Fitting a minibinder to a DUF86 protein

A glycine at the end of a helix leaves a patch with no side chain on the target, a DUF86 domain-containing protein from Actinomyces. The starting design, a 78-residue minibinder, lays a tryptophan from its first helix against that patch, while its third and fourth helices meet the adjoining target loop. All structures here are predicted, and every verdict on binding comes from scoring their interfaces, not from measurement.

Target sequence: MRLTAYQLCQEALLHCERARRYAERDLSDPVVVDAIALRMAAMIDVLHRLPDSVRQECFGDEWGDIWGMRNRIVHGYMTVDPRVITLTVQQDLAQVEHEVRCWMQDHAQ

Starting design: MSKKLEFQYLLWKVFISNSDKQQKKFEDFVEKLSKEELKELFESTIKKVEELQESFGDSSGDEFLDFVEEFEEKYVKK

Backbone model:
Amino acid sequence: MRLTAYQLCQEALLHCERARRYAERDLSDPVVVDAIALRMAAMIDVLHRLPDSVRQECFGDEWGDIWGMRNRIVHGYMTVDPRVITLTVQQDLAQVEHEVRCWMQDHAQ
Amino acid sequence: MSKKLEFQYLLWKVFISNSDKQQKKFEDFVEKLSKEELKELFESTIKKVEELQESFGDSSGDEFLDFVEEFEEKYVKK
């Protein structure tokens, strides 16, 4: 089934919300860190399914950086301090979320 | 946020983004440090990464360690 761009944005925000909630849990539990990384990657994977024009409207020239993050997060998160992963959710993904929400606001008719 | 955590985060952002923007932010942070402070931050970061590698028991995460060591070579040893 093919989702609309708006529905894809909604799905991406659900992954982001889960990453944020998981970041509030016990980071010494490696399952928690695995779950955060999975949700960050899943958010970006959903955004990759957007039409190119929609990604351009949301992220402009920053999309390449966002997409590149996905692969590096998956390959590196196991060997970085979990508090750095929390900062990534709280600062970097939050900025991506803001841009998606702005686009959704402009197209919520 | 502690200086150690901020340093690790800035390195991580360069690693995951591979962008000139994040590279510049890292360099601005490093410019404010003494050579001794920078050496200590790299050493503590490498120690932390190695501790985490030991806990998972394989080398699948070596990319970040290699990256940190390359950056140490670039900014401390050269």
């Amino acid at each position: 089934m093919r989702l609309t761009a708006y529905q894809l944005c909604q799905e991406a925000l659900l992954h982001c919300e889960r990453a944020r909630r998981y970041a509030e849990r016990d980071l010494s539990d490696p399952v928690v860190v695995d779950a955060i990384a999975l949700r960050m990657a899943a958010m970006i994977d959903v955004l990759h399914r957007l039409p190119d024009s929609v990604r351009q409207e949301c992220f402009g020239d920053e999309w390449g950086d966002i997409w590149g993050m996905r692969n590096r997060i998956v390959h590196g998160y196991m060997t970085v301090d979990p508090r750095v992963i929390t900062l990534t959710v709280q600062q970097d993904l939050a900025q991506v979320e803001h841009e998606v929400r702005c686009w959704m606001q402009d197209h919520a008719q | 946020m502690s200086k150690k955590l901020e340093f690790q985060y800035l390195l991580w952002k360069v690693f995951i983004s591979n962008s000139d923007k994040q590279q510049k932010k890292f360099e601005d942070f490093v410019e404010k440090l003494s050579k001794e402070e920078l050496k200590e931050l790299f050493e503590s970061t490498i120690k932390k990464v190695e501790e985490l590698q030991e806990s998972f028991g394989d080398s699948s995460g070596d990319e970040f360690l290699d990256f940190v060591e390359e950056f140490e070579e670039k900014y401390v040893k050269k």

Residues belong to the binder unless marked as the target's. Each mutant is made from, and compared with, the best design so far.

1. What happens with Gly61 to Asp, in a loop, and Phe64 to Ile, in helix 4? The mutant is far inferior by the score. Phe64 rests on target Val80 and Gly61 grazes target His75 and Thr79, but the mutant cannot be placed reliably. Losing either the ring or glycine's flexibility could be responsible.

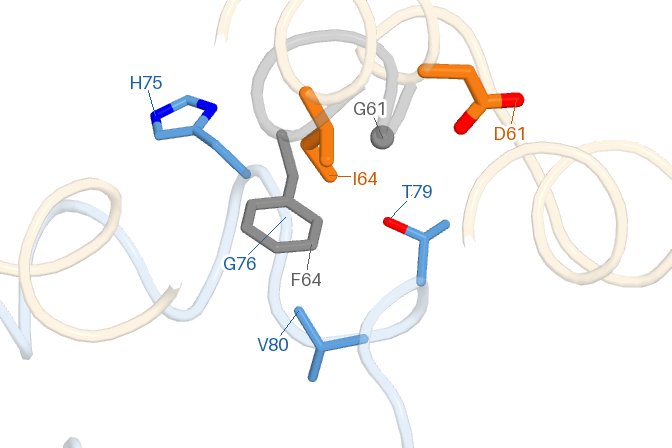
Phe64 to Ile and Gly61 to Asp, with old side chains gray, new ones orange, and target His75, Gly76, Thr79 and Val80 blue. Dashes in these pictures mark polar contacts in a single prediction; only those that persist from model to model count as bonds in the text.

2. How does Phe64 to Tyr fare alone? It is expected to help, and it is carried forward. The ring still lies on target Val80, and neighboring Glu63 gains a salt bridge to target Arg72. Tyrosine may suit this spot by preserving aromatic packing while adding a polar edge.

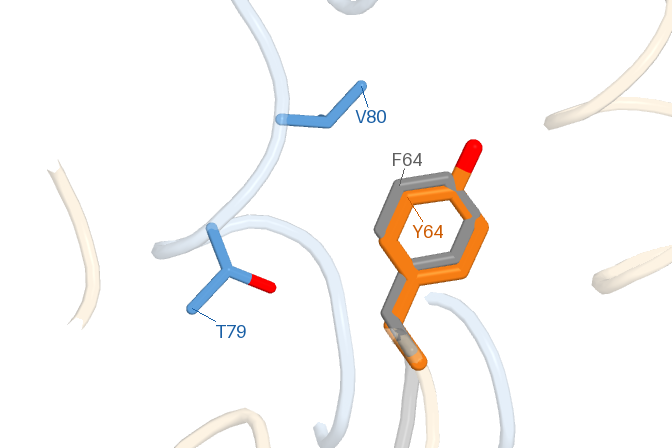
Phe64 to Tyr beside target Thr79 and Val80.

3. What about Ile16 to Leu in helix 1 with Phe56 to Arg in helix 3? Together they are expected to hurt greatly. Beforehand, Ile16 sits against target Met69, Arg72 and Ile73, and Phe56 against target Met78. Afterward there is no dependable pose, so neither mutation can be singled out.

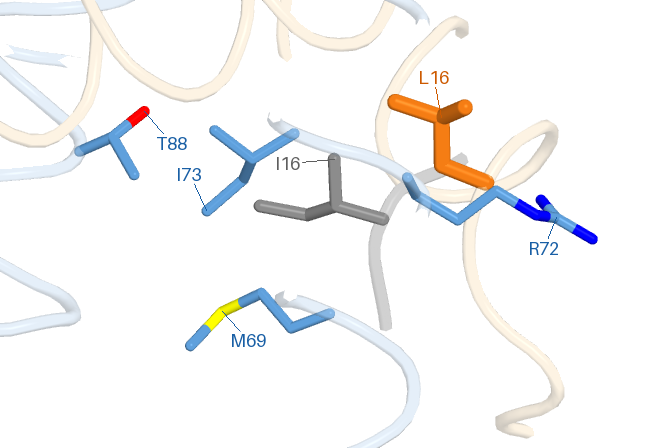
Ile16 to Leu, laid onto the earlier pose, near target Met69, Arg72 and Ile73.

4. Do Gln8 to Ala in helix 1 and Leu52 to Lys in helix 3 suit the site? By the score, the pair is far inferior. Position 8 only brushes the target either way. Lys52 keeps target Thr79 but trades Val80 for Pro82, and Trp12 and Ile16 lose some packing. A charge probably fits poorly where leucine covered a valine, despite a new salt bridge from Lys21 to target Glu62.

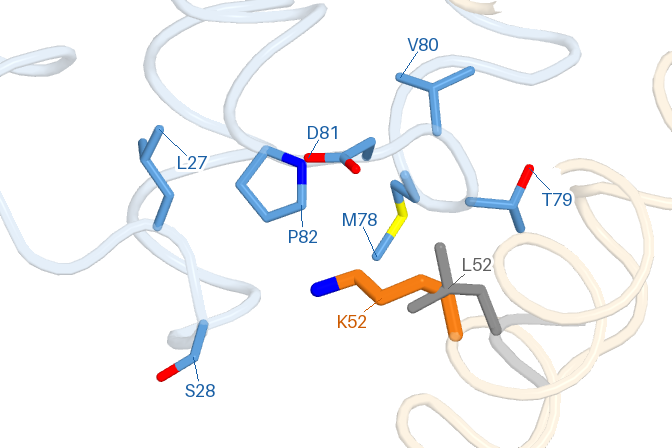
Leu52 to Lys along the target stretch from Met78 to Pro82.

5. What if Ile16 to Leu comes with Lys4 to Glu, also in helix 1? This mutant is superior by the score, and both mutations stay. Leu16 keeps isoleucine's partners, while Phe15 gains target His75 and Gly76, and Ser17 reaches target Asp65. Leucine's shape may let the helix settle differently, though Glu4, which like the lysine has no lasting target contact, could contribute through charge.

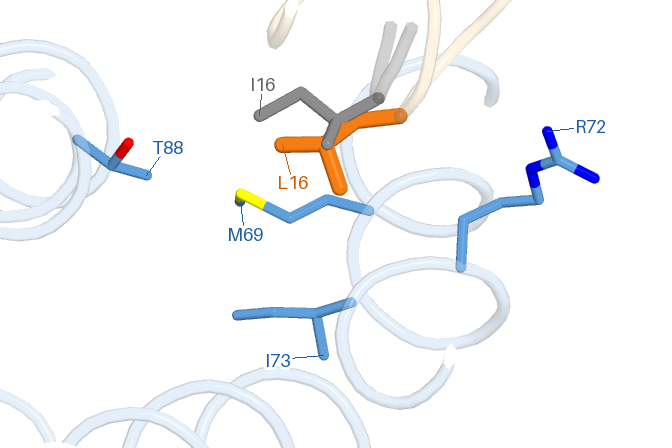
Ile16 to Leu among target Met69, Arg72, Ile73 and Thr88.

6. Where do Tyr9 to Phe in helix 1 and Val49 to His in helix 3 lead? They are expected to hurt. His49 hydrogen-bonds to target Thr79, which valine hardly reached, but position 9 loses its hydrogen bond to target Asp92 and its contact with target Val84. The missing hydroxyl is a plausible cause.

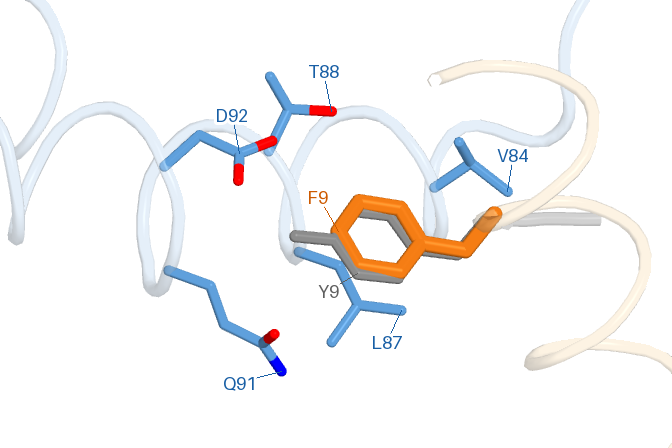
Tyr9 to Phe near target Val84, Leu87, Gln91 and Asp92.

7. What does Phe56 to His do? It leaves the design inferior by the score. Histidine stays on target Met78 and even adds a hydrogen bond to its backbone, while Phe15 slips off target Gly76. The new bond may not repay having a smaller, less greasy ring against methionine.

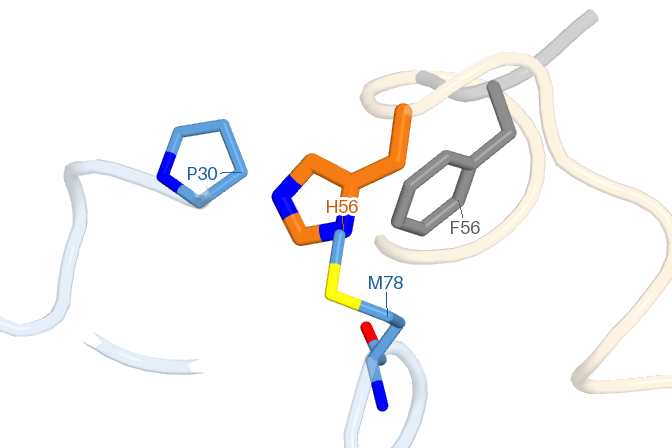
Phe56 to His beside target Pro30 and Met78.

8. How does helix 3 take Leu52 to Ala with Phe56 to Tyr? The combination is expected to hurt badly. Tyr56 still meets target Met78, but Ala52 holds only target Thr79 and loses Val80. Although Lys48 gains a salt bridge to target Asp81, it also nears the like-charged target Arg83. As in mutant 4, uncovering the valine may be costly.

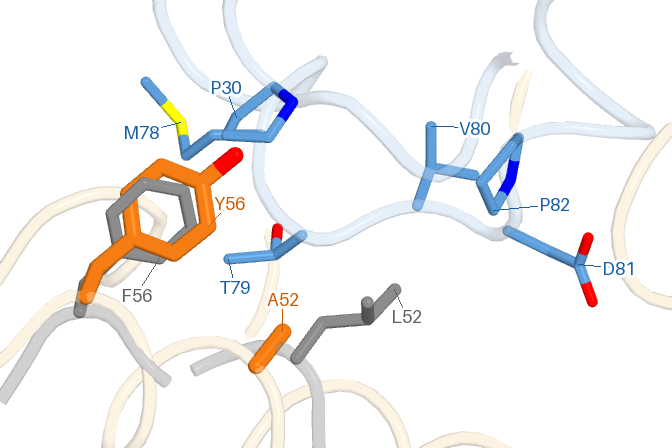
Leu52 to Ala and Phe56 to Tyr near target Met78, Thr79 and Val80.

9. And Phe15 to Tyr in helix 1, together with Tyr64 to Leu? The result is far inferior by the score. Tyr15 retains target Arg72 but leaves His75 and Gly76, and Leu64 merely skims target Val80. Tyr9 and Trp12 also shed contacts. Packing thins at both mutated sites, so either could account for the drop.

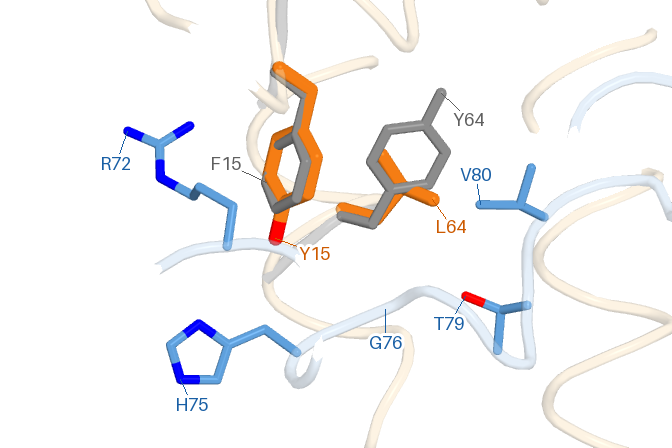
Phe15 to Tyr and Tyr64 to Leu around target Arg72, His75, Gly76 and Val80.

10. What follows from Phe15 to Met plus Glu63 to Ser in helix 4? These mutations are expected to hurt. Met15 keeps the backbone hydrogen bond to target Arg72 but none of the ring's packing. Ser63 gives up glutamate's salt bridge to that arginine and its hydrogen bond to target His75, presumably because it is short and uncharged.

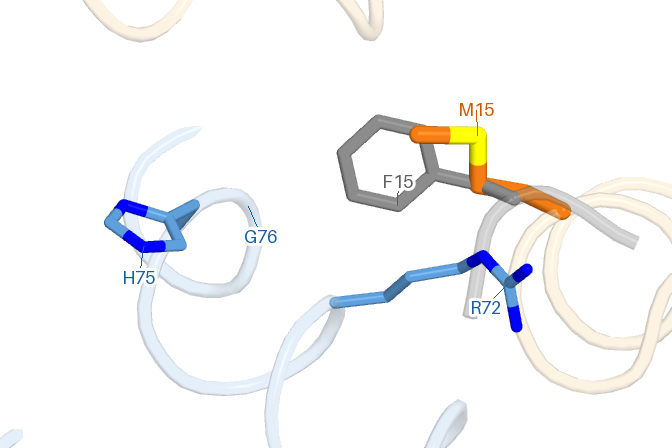
Phe15 to Met beside target Arg72, His75 and Gly76.

11. How do Met1 to Ile, at the chain's start, and Val49 to Gly compare? They make the design far inferior by the score. Met1 lies on target Leu87 and Val49 grazes target Thr79, whereas the mutant has no trustworthy placement. Glycine may weaken helix 3, but the contacts cannot settle this.

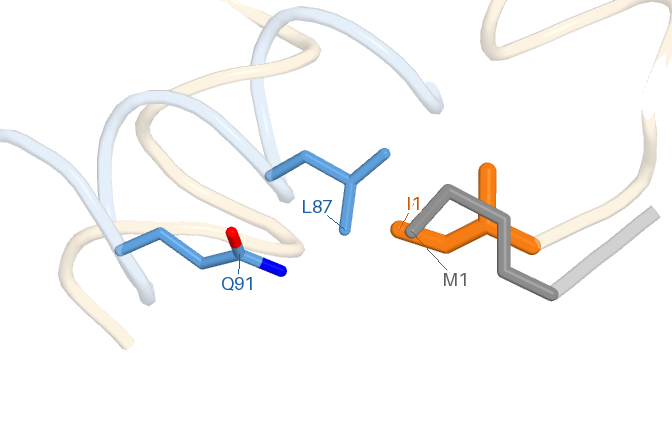
Met1 to Ile, laid onto the earlier pose, near target Leu87 and Gln91.

12. What comes of Leu16 to Val with Lys48 to Arg in helix 3? By the score, this mutant is inferior. Arg48 turns simple contact with target Asp81 into a salt bridge, but Val16 keeps only target Met69, losing Arg72 and Ile73. Glu63 also loses its salt bridge. Valine may be too short to span this patch.

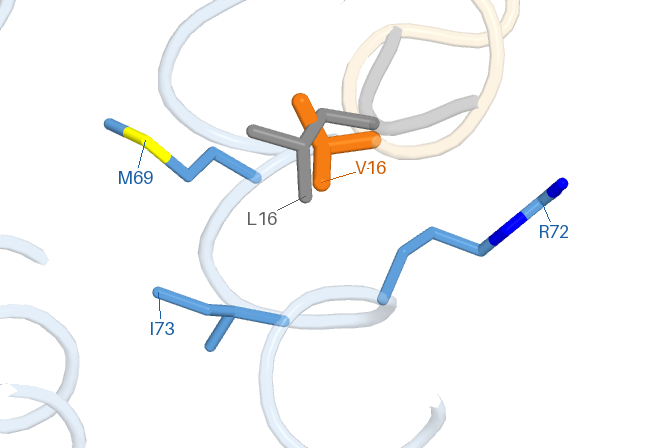
Leu16 to Val facing target Met69, Arg72 and Ile73.

13. What about Val49 to Ala with Phe56 to Arg? The pair is expected to help, and both are carried forward. Arg56 still lies along target Met78 and adds a salt bridge to target Asp34. Ala49 now nestles against target Thr79, to which Gly61 gains a backbone hydrogen bond, though Glu63 loses its salt bridge. Leu16 and Arg56 also occur in mutant 3, so Ala49, Glu4 or both apparently change how they are accommodated.

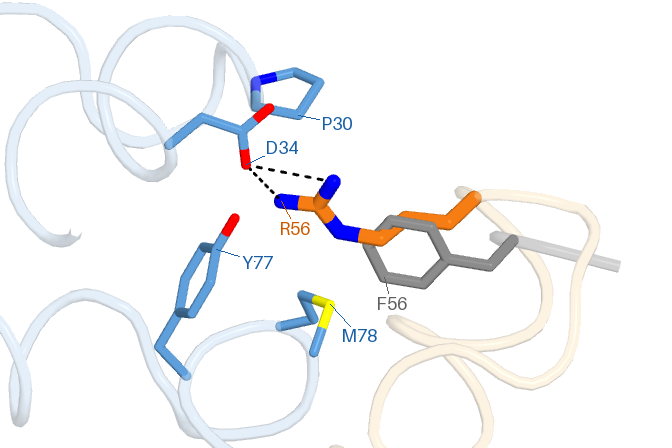
Phe56 to Arg near target Pro30, Asp34, Tyr77 and Met78.

14. How does the design respond to Tyr9 to Gln and Leu52 to Tyr? It becomes far inferior by the score. Gln9 hydrogen-bonds to target Gln91 instead of Asp92 and leaves target Val84. Tyr52 keeps leucine's partners and adds target Asp81 and Pro82, while Lys48 approaches the positive target Arg83. The extra contacts may reflect crowding, or simply fail to offset the losses at position 9.

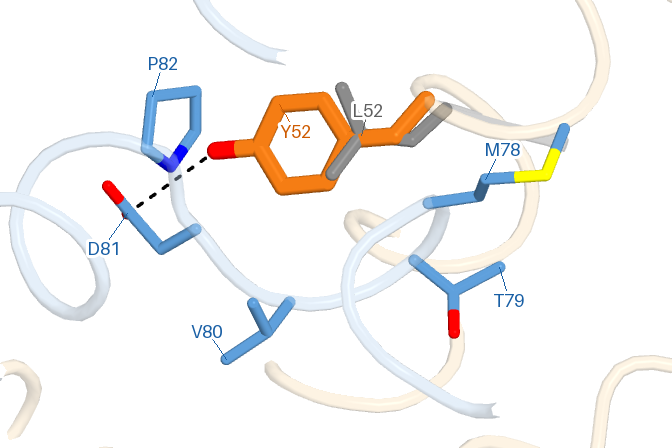
Leu52 to Tyr beside target Thr79, Val80, Asp81 and Pro82.

15. Does Leu65 to His in helix 4 make a difference? It is expected to hurt severely. Leu65 scarcely reaches target Thr79, yet the mutant yields no convincing complex. Interface contacts do not explain this; the leucine may support the binder's own fold.

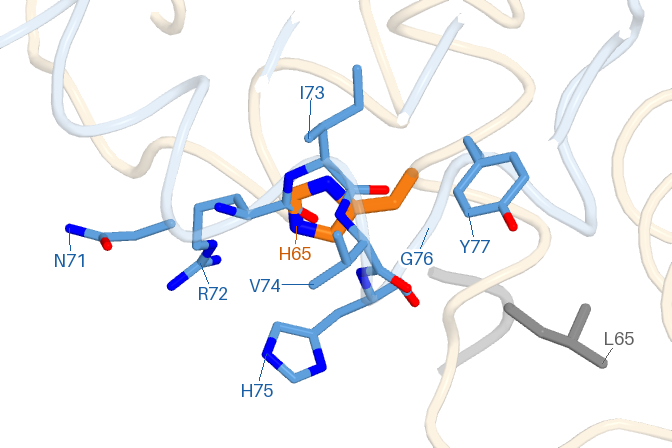
Leu65 to His, laid onto the earlier pose, with target Asn71 through Tyr77.

16. What is the effect of Arg56 to Lys with Tyr64 to Lys? The score marks this mutant as far inferior. Arg56 pairs with target Asp34 and Tyr64 covers target Gly76 and Val80, but with lysines the pose becomes uncertain. Every mutant lacking a ring at 64 has fared badly, although always alongside another mutation.

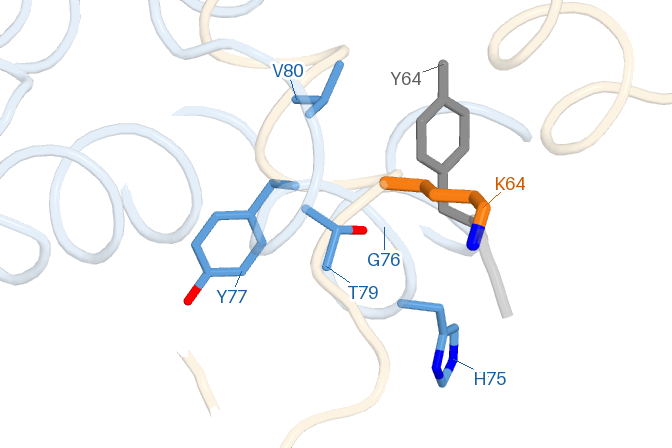
Tyr64 to Lys, laid onto the earlier pose, near target Gly76, Thr79 and Val80.

17. How does Trp12 to Tyr in helix 1 turn out? This single mutation is expected to hurt greatly. Trp12 spreads over target Ile73, Gly76, Tyr77, Val80 and Val84 and hydrogen-bonds to target Thr88. With tyrosine, no reliable arrangement emerges, probably because the smaller ring cannot reproduce that coverage and bonding geometry.

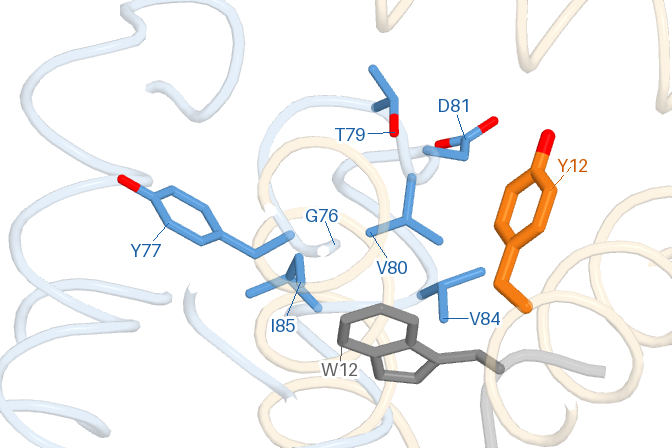
Trp12 to Tyr, laid onto the earlier pose, among target Gly76, Tyr77, Val80 and Val84.

18. What do Gln8 to Asn and Leu16 to Trp bring? The mutant is about level by the score and is not kept. Position 8 remains peripheral. Trp16 holds target Met69 and Arg72 and swaps Ile73 for Asp92. New hydrogen bonds from Asn18 and Ser19 around target Asp65 may balance packing lost by Phe15 and Ser17.

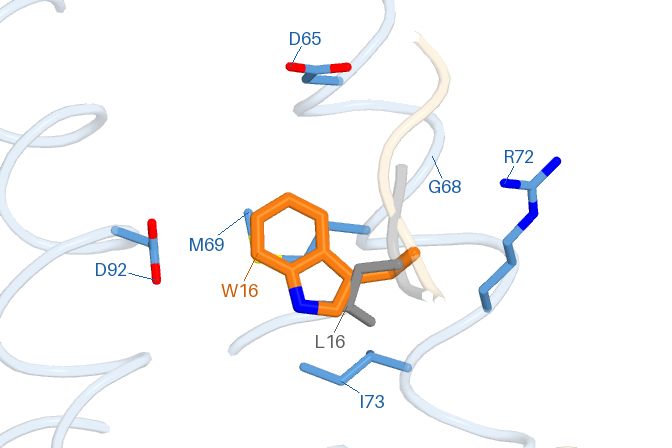
Leu16 to Trp near target Asp65, Met69, Arg72, Ile73 and Asp92.

The best design overall is mutant 13, far superior to the start by the score and with a confidently predicted interface. It carries Lys4 to Glu, Ile16 to Leu, Val49 to Ala, Phe56 to Arg and Phe64 to Tyr.

Final design: MSKELEFQYLLWKVFLSNSDKQQKKFEDFVEKLSKEELKELFESTIKKAEELQESRGDSSGDEYLDFVEEFEEKYVKK

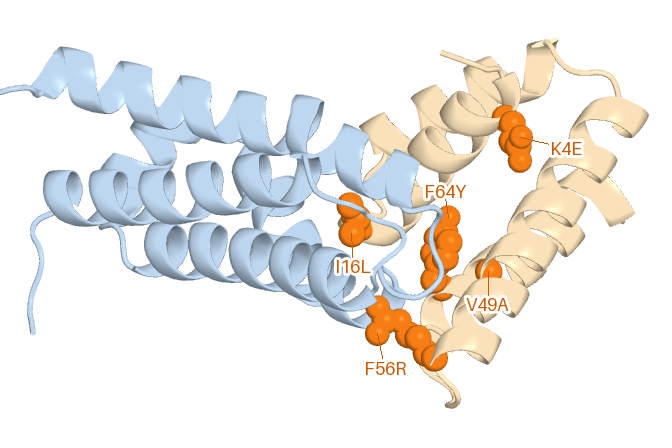
The final complex, with the target pale blue, the binder pale orange and side chains that differ from the start as orange spheres.

Against this target, the predictions favor a first helix with a broad aromatic and hydrophobic face. That means tryptophan at 12 over target Gly76 and its nonpolar neighbors, tyrosine at 9 bonding to target Asp92, phenylalanine at 15 against target Arg72 and His75, and a side chain with at least leucine's reach at 16. Around the target loop, they favor leucine at 52 and tyrosine at 64 on target Val80, plus alanine at 49 together with arginine at 56, which both covers target Met78 and reaches target Asp34.

Single mutations support the choices of Trp12, Tyr64 and Leu65; the other preferences are inferred from pairs. The predictions discourage shrinking the main packing residues, placing charge beside target Val80, and giving up hydrophobic coverage for an extra hydrogen bond or salt bridge. They also favor keeping position 65 nonpolar, even though it hardly meets the target.